# Fitting a minibinder to a DUF6527 family protein

A tryptophan sits on a strand of our target, just ahead of a loop bearing two aspartates. The target is a DUF6527 family protein from Microbacteriaceae, possibly one domain of it, and our minibinder has 74 residues. Every structure and binding change here is a computer's prediction rather than a laboratory observation.

Target: MKVSTVRTQFVEYIPSTRDEGVLYVSTKFRTAVHNCACGCGNKVVTPIDPARWHLSWDGIDATLSPSVGNWEFPCRSHYLIQRGDVRWSTQWTDKQIKAGAQRDREARIDQLAAPGPFKRTTFVARLFAHLRRVHRRMQ

Starting binder: DDDDEDVVVISFPELRLRAKRGDPEFEGVDFKPRDIILTIWGDPDNPDYLIFKVKAKNRPPFTLKVNPDNIEVV

Predicted structure:
Amino acid sequence: MKVSTVRTQFVEYIPSTRDEGVLYVSTKFRTAVHNCACGCGNKVVTPIDPARWHLSWDGIDATLSPSVGNWEFPCRSHYLIQRGDVRWSTQWTDKQIKAGAQRDREARIDQLAAPGPFKRTTFVARLFAHLRRVHRRMQ
Amino acid sequence: DDDDEDVVVISFPELRLRAKRGDPEFEGVDFKPRDIILTIWGDPDNPDYLIFKVKAKNRPPFTLKVNPDNIEVV
């Protein structure tokens, strides 16, 4: 069954049996997990990764940025989660769905190249930059 | 002087954070639902830590680096 809302539940461990309409957030494993909002039952894993997704929470409801695209699932669902609301990119043709996924992908690539609140480098590159600061004293 | 890391407790409706001391005016403060926006991501310089950016009404935004072991789900 399609869900139109998700509630946020912080957990230490993501449960193996998950309720529909719940966005589970594990700070321990730095990930958010929910069952696909279309009702297909597939597990959607959204890593909390500064280069890919930001999780915002207002004390009740979560926002994931950017959109969730499950194009590898048979349902090919694509939606936003904004303040707990599921906002569908709905009944588009395959061409329209691909165009929307392309815009999301391009926005994500731009985000990696011009970082927001973090430095512009990727997580791996920031780790290497940290190590380089130590290494540069060896010259 | 005291360079040992002290734990500051910051309370949210479903989370209690034990964070490095940085702003004592938040100690003992319970944030109400919808009066905050909490943005959470992994610390790219220290993969064992999370960064919590807290925006609350009538306060400047602040940032905490939190070991997940210091986060209590309530």

The binder's third strand pairs with that target strand, through backbone hydrogen bonds from binder Leu38 and Ile40 to target Trp57 and Leu55. All swaps are in the binder, and each variant is built on and compared with the current lead, initially the starting design.

## 1. Leu15→Phe + Asp48→Glu + Ile51→Leu

On the binder's strands, Leu15 rests against target Phe10 and Ile51 has no steady partner. Its loop residue Asp48 grazes target Arg30.

The variant ranks lower, and the model cannot place it reliably. Phenylalanine may crowd Phe10, though any of the swaps could be responsible.

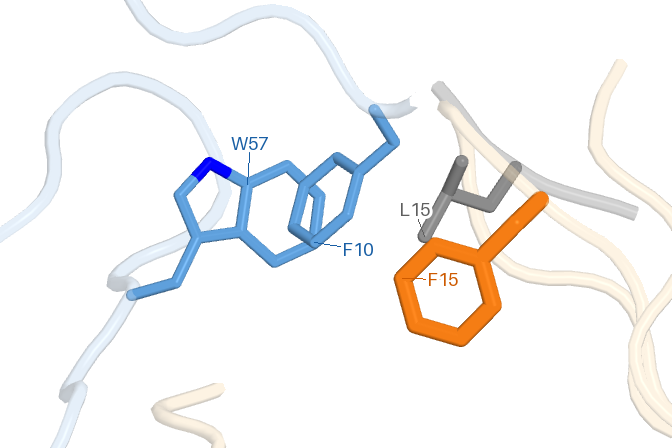
Leu15→Phe near target Phe10 and Trp57, with the old side chain gray, the new one orange and target residues blue. The close-ups each come from a single predicted structure, whose polar contacts are dashed; the text counts only contacts that most of the models share.

## 2. Pro33→Thr + Gly42→Trp + Pro47→Phe

Among the binder's loop prolines, Pro33 leans on target Ile60 and Pro47 makes a backbone hydrogen bond to target Arg30. Gly42, on the pairing strand, brushes target Arg30, Ile48 and Pro50.

Together the swaps are expected to hurt. No dependable pose emerges, perhaps because the loops loosen or the aromatic rings lack room.

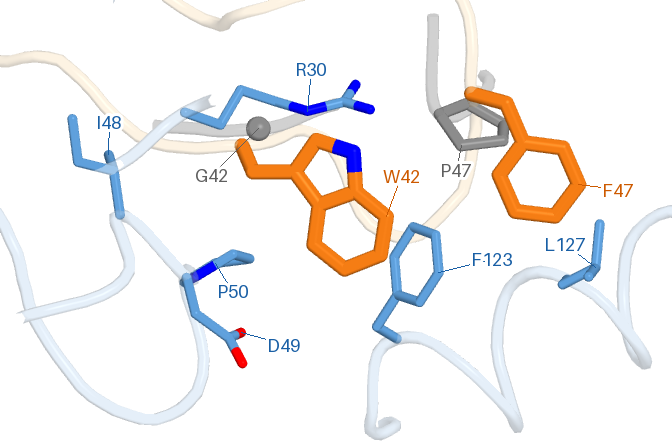
Gly42→Trp + Pro47→Phe, overlaid on the earlier pose near target Arg30, Ile48 and Pro50.

## 3. Ile37→Leu + Leu38→Ile + Asp48→Asn

On the pairing strand, Ile37 skims target Ser56 through Asp58, while Leu38 packs and hydrogen-bonds with target Trp57. Asp48 lightly touches target Arg30.

The ranking is essentially unchanged, so the current lead stays. The pose shifts and Leu37 settles against target Ser56 and Asp58, while the other two positions keep their contacts. Similar shapes presumably preserve the strand pairing.

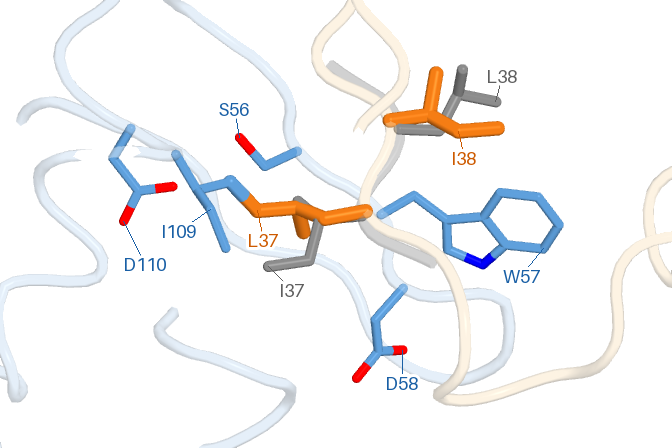
Ile37→Leu + Leu38→Ile near target Ser56, Trp57 and Asp58, with the old binder overlaid on the new pose.

## 4. Leu15→Phe + Arg34→Phe + Leu50→His

Binder Arg34, in a loop, forms salt bridges with target Asp58 and Asp61, bonds to Asp58's backbone and lies against Ile60. Leu15 meets target Phe10, and Leu50, on the fourth strand, covers target Thr27 and Arg30.

This variant is less likely to bind, by the model, and its placement is uncertain. Phenylalanine cannot form salt bridges, which is one plausible cost.

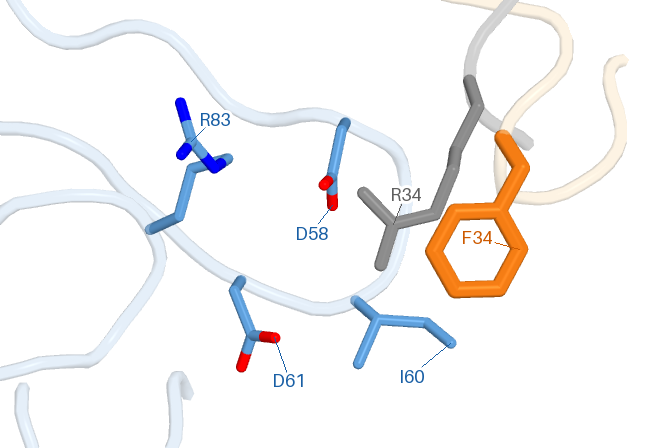
Arg34→Phe near target Asp58, Ile60 and Asp61.

## 5. Phe12→Leu + Arg34→Asn + Leu50→Gln

Phe12, on the binder's first strand, packs against target Trp57. Arg34 holds the target's aspartate pair, and Leu50 covers target Thr27 and Arg30.

The result is inferior by the score, with no trustworthy pose. A ring, a charge and a nonpolar side chain go at once, so we cannot separate their effects.

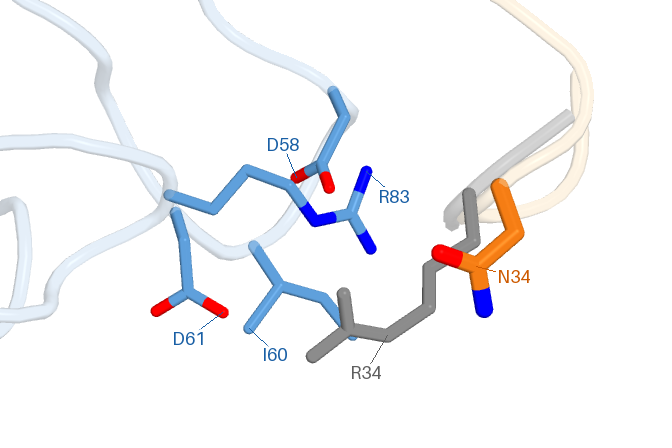
Arg34→Asn, overlaid on the earlier pose near target Asp58, Ile60 and Asp61.

## 6. Phe52→Gln

Phe52 sits on the binder's fourth strand, without steady contact with the target.

The swap is expected to hurt, and the complex becomes uncertain. Contacts do not explain this; the ring may support the binder's own fold.

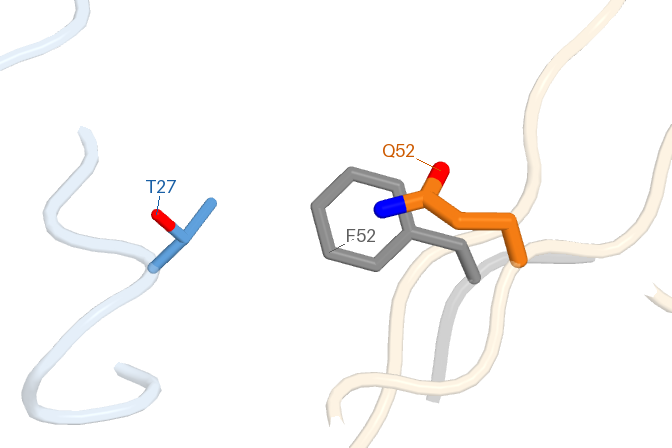
Phe52→Gln, shown with target Thr27.

## 7. Arg34→Ile

Here the arginine that bridges target Asp58 and Asp61 is swapped alone, for a branched hydrocarbon.

It ranks lower, without a reliable pose. Isoleucine could in principle pack against target Ile60, but it offers the aspartates nothing.

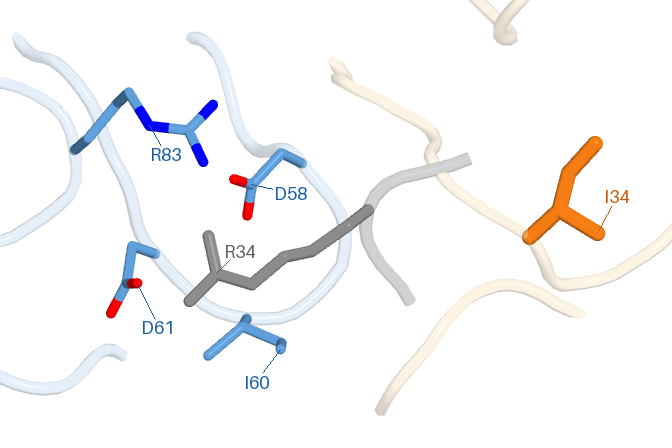
Arg34→Ile, overlaid on the earlier pose near target Asp58, Ile60 and Asp61.

## 8. Arg34→Gln

The same salt-bridging arginine now becomes a neutral, polar amide.

By the model, binding is less likely, and no clear arrangement appears. Taken with isoleucine, this suggests that the acidic loop needs arginine's charge and reach, beyond mere polarity.

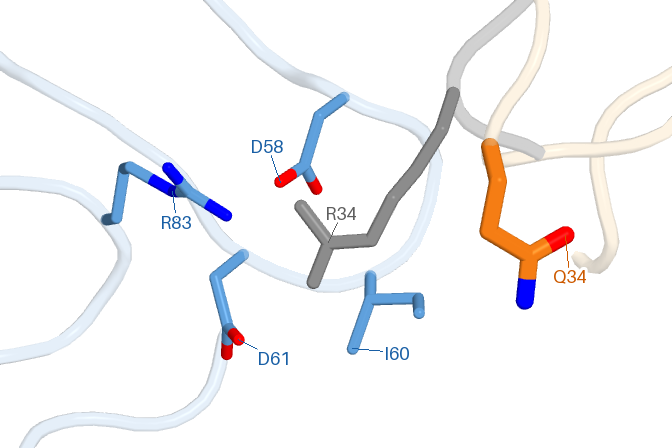
Arg34→Gln near target Asp58, Ile60 and Asp61.

## 9. Pro33→Leu + Thr39→His + Tyr49→Trp

Thr39, on the pairing strand, hydrogen-bonds to target Ser56. In the binder's loops, Pro33 touches target Ile60 and Tyr49 grazes target Arg30.

The combination is inferior by the score and cannot be positioned with confidence. Each replacement is bigger, so crowding is a possibility.

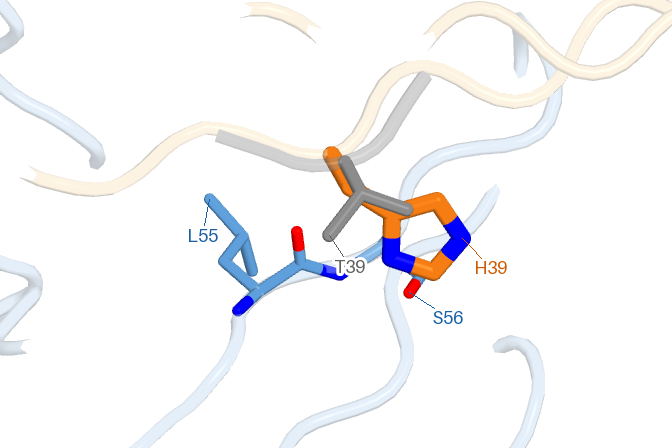
Thr39→His, overlaid on the earlier pose near target Leu55 and Ser56.

## 10. Ile71→Tyr

Ile71, on the binder's sixth strand, rests on target Thr27.

Tyrosine ranks lower and leaves the pose unresolved. This spot probably suits a compact nonpolar group better than a long ring.

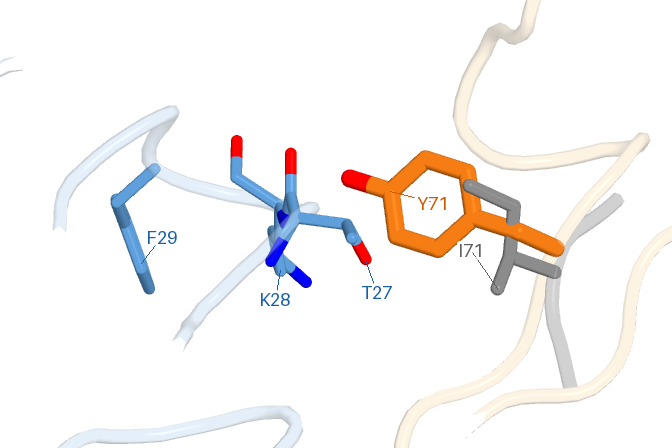
Ile71→Tyr, overlaid on the earlier pose near target Thr27, Lys28 and Phe29.

## 11. Arg34→Leu + Thr39→Ala + Asp48→Asn

Binder Arg34 pairs with the target aspartates, Thr39 bonds to target Ser56, and Asp48 brushes target Arg30.

We expect this set to hurt, and the model finds no convincing placement. Losing the arginine may be enough, given its single swaps.

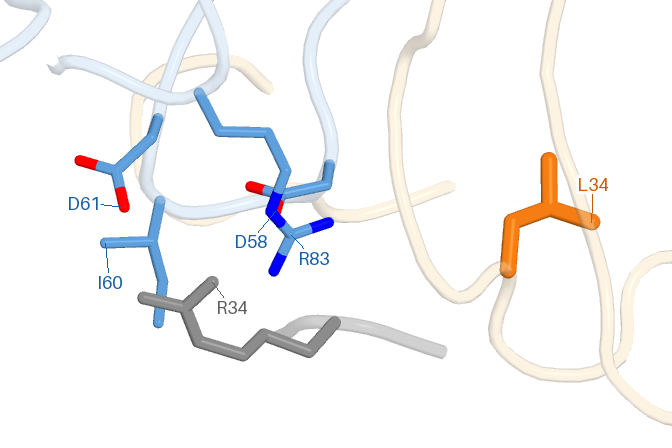
Arg34→Leu, overlaid on the earlier pose near target Asp58, Ile60 and Asp61.

## 12. Glu14→His + Val29→Leu + Asp35→Glu

All three lie in binder loops. Glu14 packs on target Trp57, while Val29 and Asp35 have no steady target partners.

This variant ranks higher and becomes the current lead. His14 still meets Trp57, and the other two remain out of steady contact. A ring may suit the tryptophan better than a carboxylate does, but no swap is tested alone.

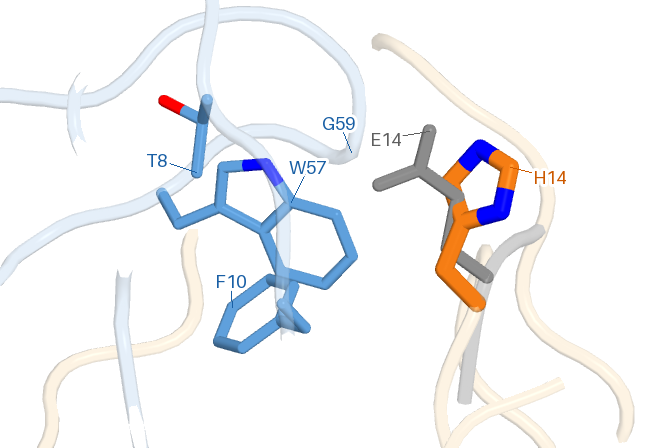
Glu14→His near target Phe10, Trp57 and Gly59.

## 13. Arg34→Asn + Gly42→Asn + Ile71→Asn

In the current lead, Arg34 still bridges the target aspartates, Gly42 skims target Ile48 through Pro50, and Ile71 sits on target Thr27.

The variant is far less likely to bind, by the model, and has no credible pose. Asparagine probably replaces neither arginine's charge nor isoleucine's packing.

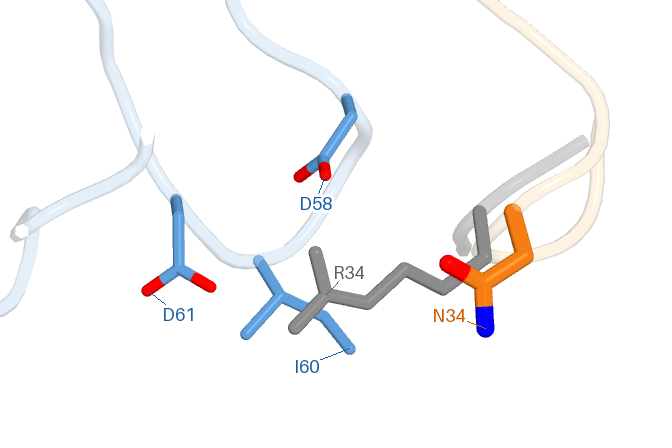
Arg34→Asn, overlaid on the earlier pose near target Asp58, Ile60 and Asp61.

## 14. Arg34→Asn + Asp48→Glu + Leu50→Lys

Binder Arg34 engages the target's acidic loop, Asp48 grazes target Arg30, and Leu50 lies across target Thr27 and Arg30.

The ranking falls steeply, and the placement is unreliable. Besides the missing salt bridges, lysine may be repelled by Arg30.

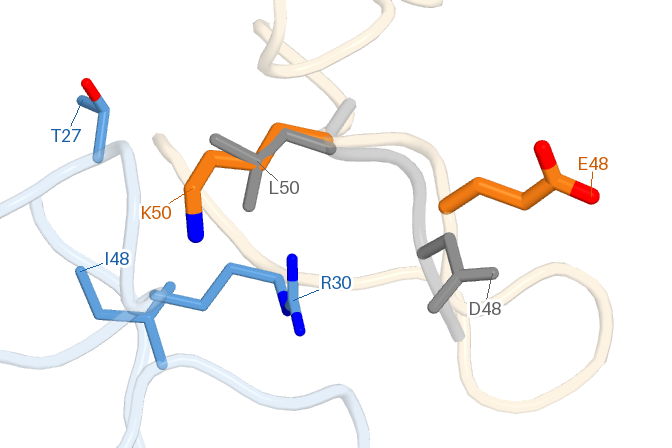
Asp48→Glu + Leu50→Lys, overlaid on the earlier pose near target Thr27, Arg30 and Ile48.

## 15. Ile36→Gln + Thr39→Ile + Gly42→Asp

Binder loop residue Ile36 brushes target Trp57 and Asp58. Thr39 touches target His54 and bonds to Ser56, while Gly42 skims target Ile48 through Pro50.

These swaps are expected to hurt. Gln36 stays peripheral, and target Arg30 gains a salt bridge from Asp42 and a backbone hydrogen bond from binder Asp48. However, Ile39 only packs on Ser56, and binder His14 leaves Trp57; those losses may outweigh the gains.

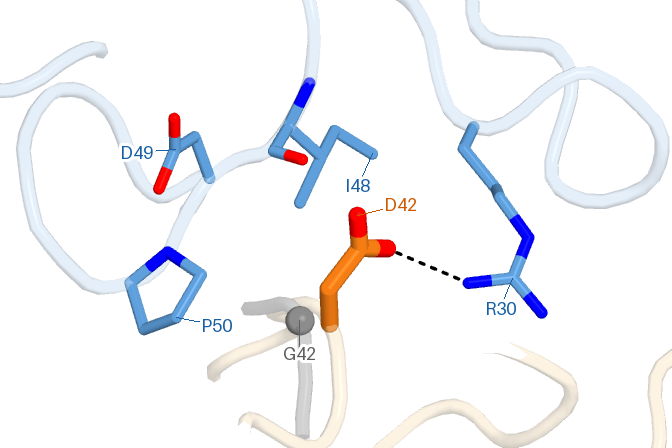
Gly42→Asp near target Arg30, Ile48, Asp49 and Pro50.

## 16. Ile36→Leu

Ile36, with its light touch on target Trp57 and Asp58, is exchanged for its isomer.

Leucine is superior by the score and joins the current lead. It only grazes those residues and target Gly59, but the pose shifts and binder Pro68 now packs on target Arg30. The benefit may come from how the whole binder sits.

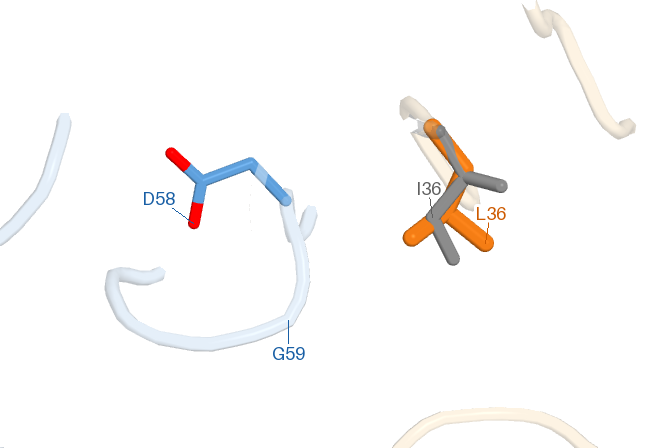
Ile36→Leu near target Asp58 and Gly59, with the old binder overlaid on the new pose.

## 17. Leu15→His + Asp45→Glu + Pro68→Arg

Leu15 packs on target Phe10. In the binder's loops, Pro68 rests on target Arg30 and Asp45 has no steady partner.

This one ranks much lower and adopts a different pose. His15 hydrogen-bonds to the backbone of target Thr8 and Phe10, Arg68 to that of target Lys28, and Glu45 stays free. The new polar contacts seem to come at the expense of the earlier fit.

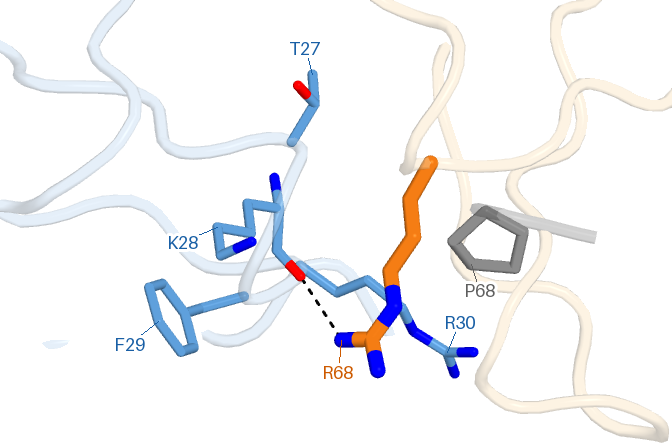
Pro68→Arg near target Thr27, Lys28 and Arg30.

## 18. Arg34→Phe + Gly42→Leu + Pro68→His

Binder Arg34 bridges target Asp58 and Asp61, Gly42 lies near target Ile48 through Pro50, and Pro68 touches target Arg30.

The model makes binding far less likely. In a shifted pose, Leu42 reaches target Arg30 and Ile48, His68 moves to target Lys28, and binder Asp48 pairs with Arg30. Phe34 keeps the backbone bond and packing but loses the salt bridges, and binder His14 leaves Trp57. The added contacts apparently cannot compensate.

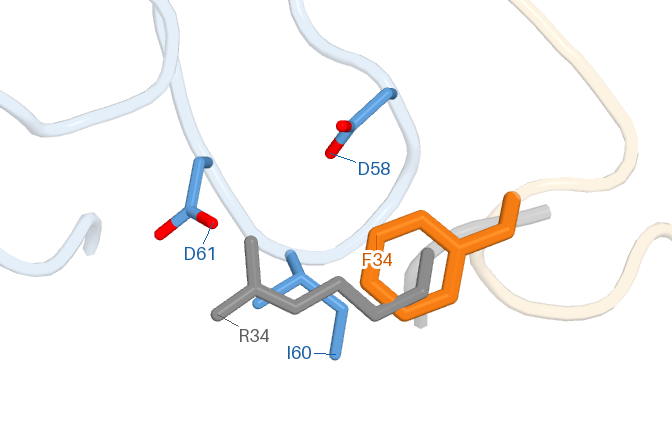
Arg34→Phe near target Asp58, Ile60 and Asp61.

## 19. Asp30→Thr + Trp41→Thr + Lys55→Glu

Trp41, on the pairing strand, packs against target His54. Binder Asp30, in a loop, and Lys55, on the fourth strand, have no steady target contacts.

The swaps are expected to help, and all are kept. Glu55 forms a salt bridge with target Arg105 and packs on Ile109, both helical residues, while the new threonines touch the target only lightly. As the pose shifts, binder Phe31, Arg34 and Glu35 reach the target loop around Ala113 and Pro115, although Thr39 loses its bond to Ser56. Reversing the charge plausibly recruits the helix, but the credit remains shared.

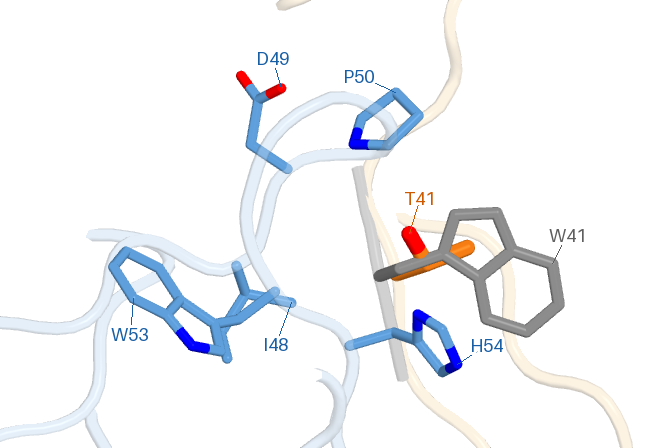
Trp41→Thr near target Pro50, Trp53 and His54, with the old binder overlaid on the new pose.

## What this target wants

Variant 19 is the best overall, ranking far above the start with a confidently predicted interface. It carries Glu14→His + Val29→Leu + Asp30→Thr + Asp35→Glu + Ile36→Leu + Trp41→Thr + Lys55→Glu.

Final binder: DDDDEDVVVISFPHLRLRAKRGDPEFEGLTFKPRELILTITGDPDNPDYLIFKVEAKNRPPFTLKVNPDNIEVV

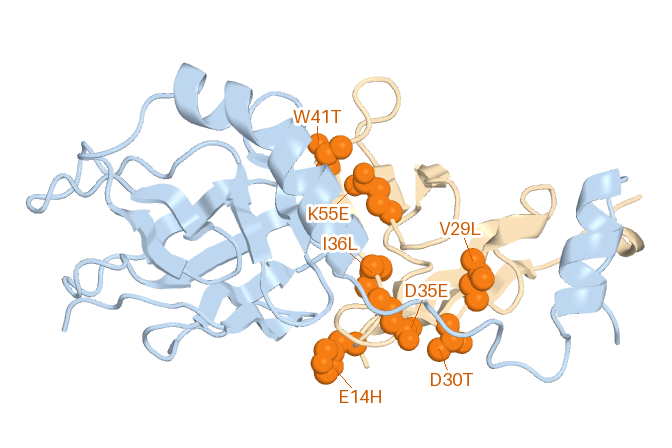
The final complex, with the target pale blue, the binder pale orange and side chains that differ from the start as orange spheres.

The predictions favor a binder that pairs its backbone with target Leu55 and Trp57 through positions 38 and 40, and presents Arg34 to target Asp58 and Asp61. Every variant lacking that arginine ranks lower.

Around this center, they favor compact nonpolar side chains: binder Leu15 and Val73 on target Phe10, and Leu50 and Ile71 on target Thr27, with leucine at binder position 36. His14 against target Trp57 and Glu55 facing target Arg105 also belong to the preferred design, although each arrives with other swaps.

The predictions argue against neutralizing binder position 34, putting tyrosine at 71 or replacing Phe52 with glutamine, and more tentatively against enlarging Gly42 or replacing the interface prolines. New hydrogen bonds and salt bridges appear to pay only when the central fit survives.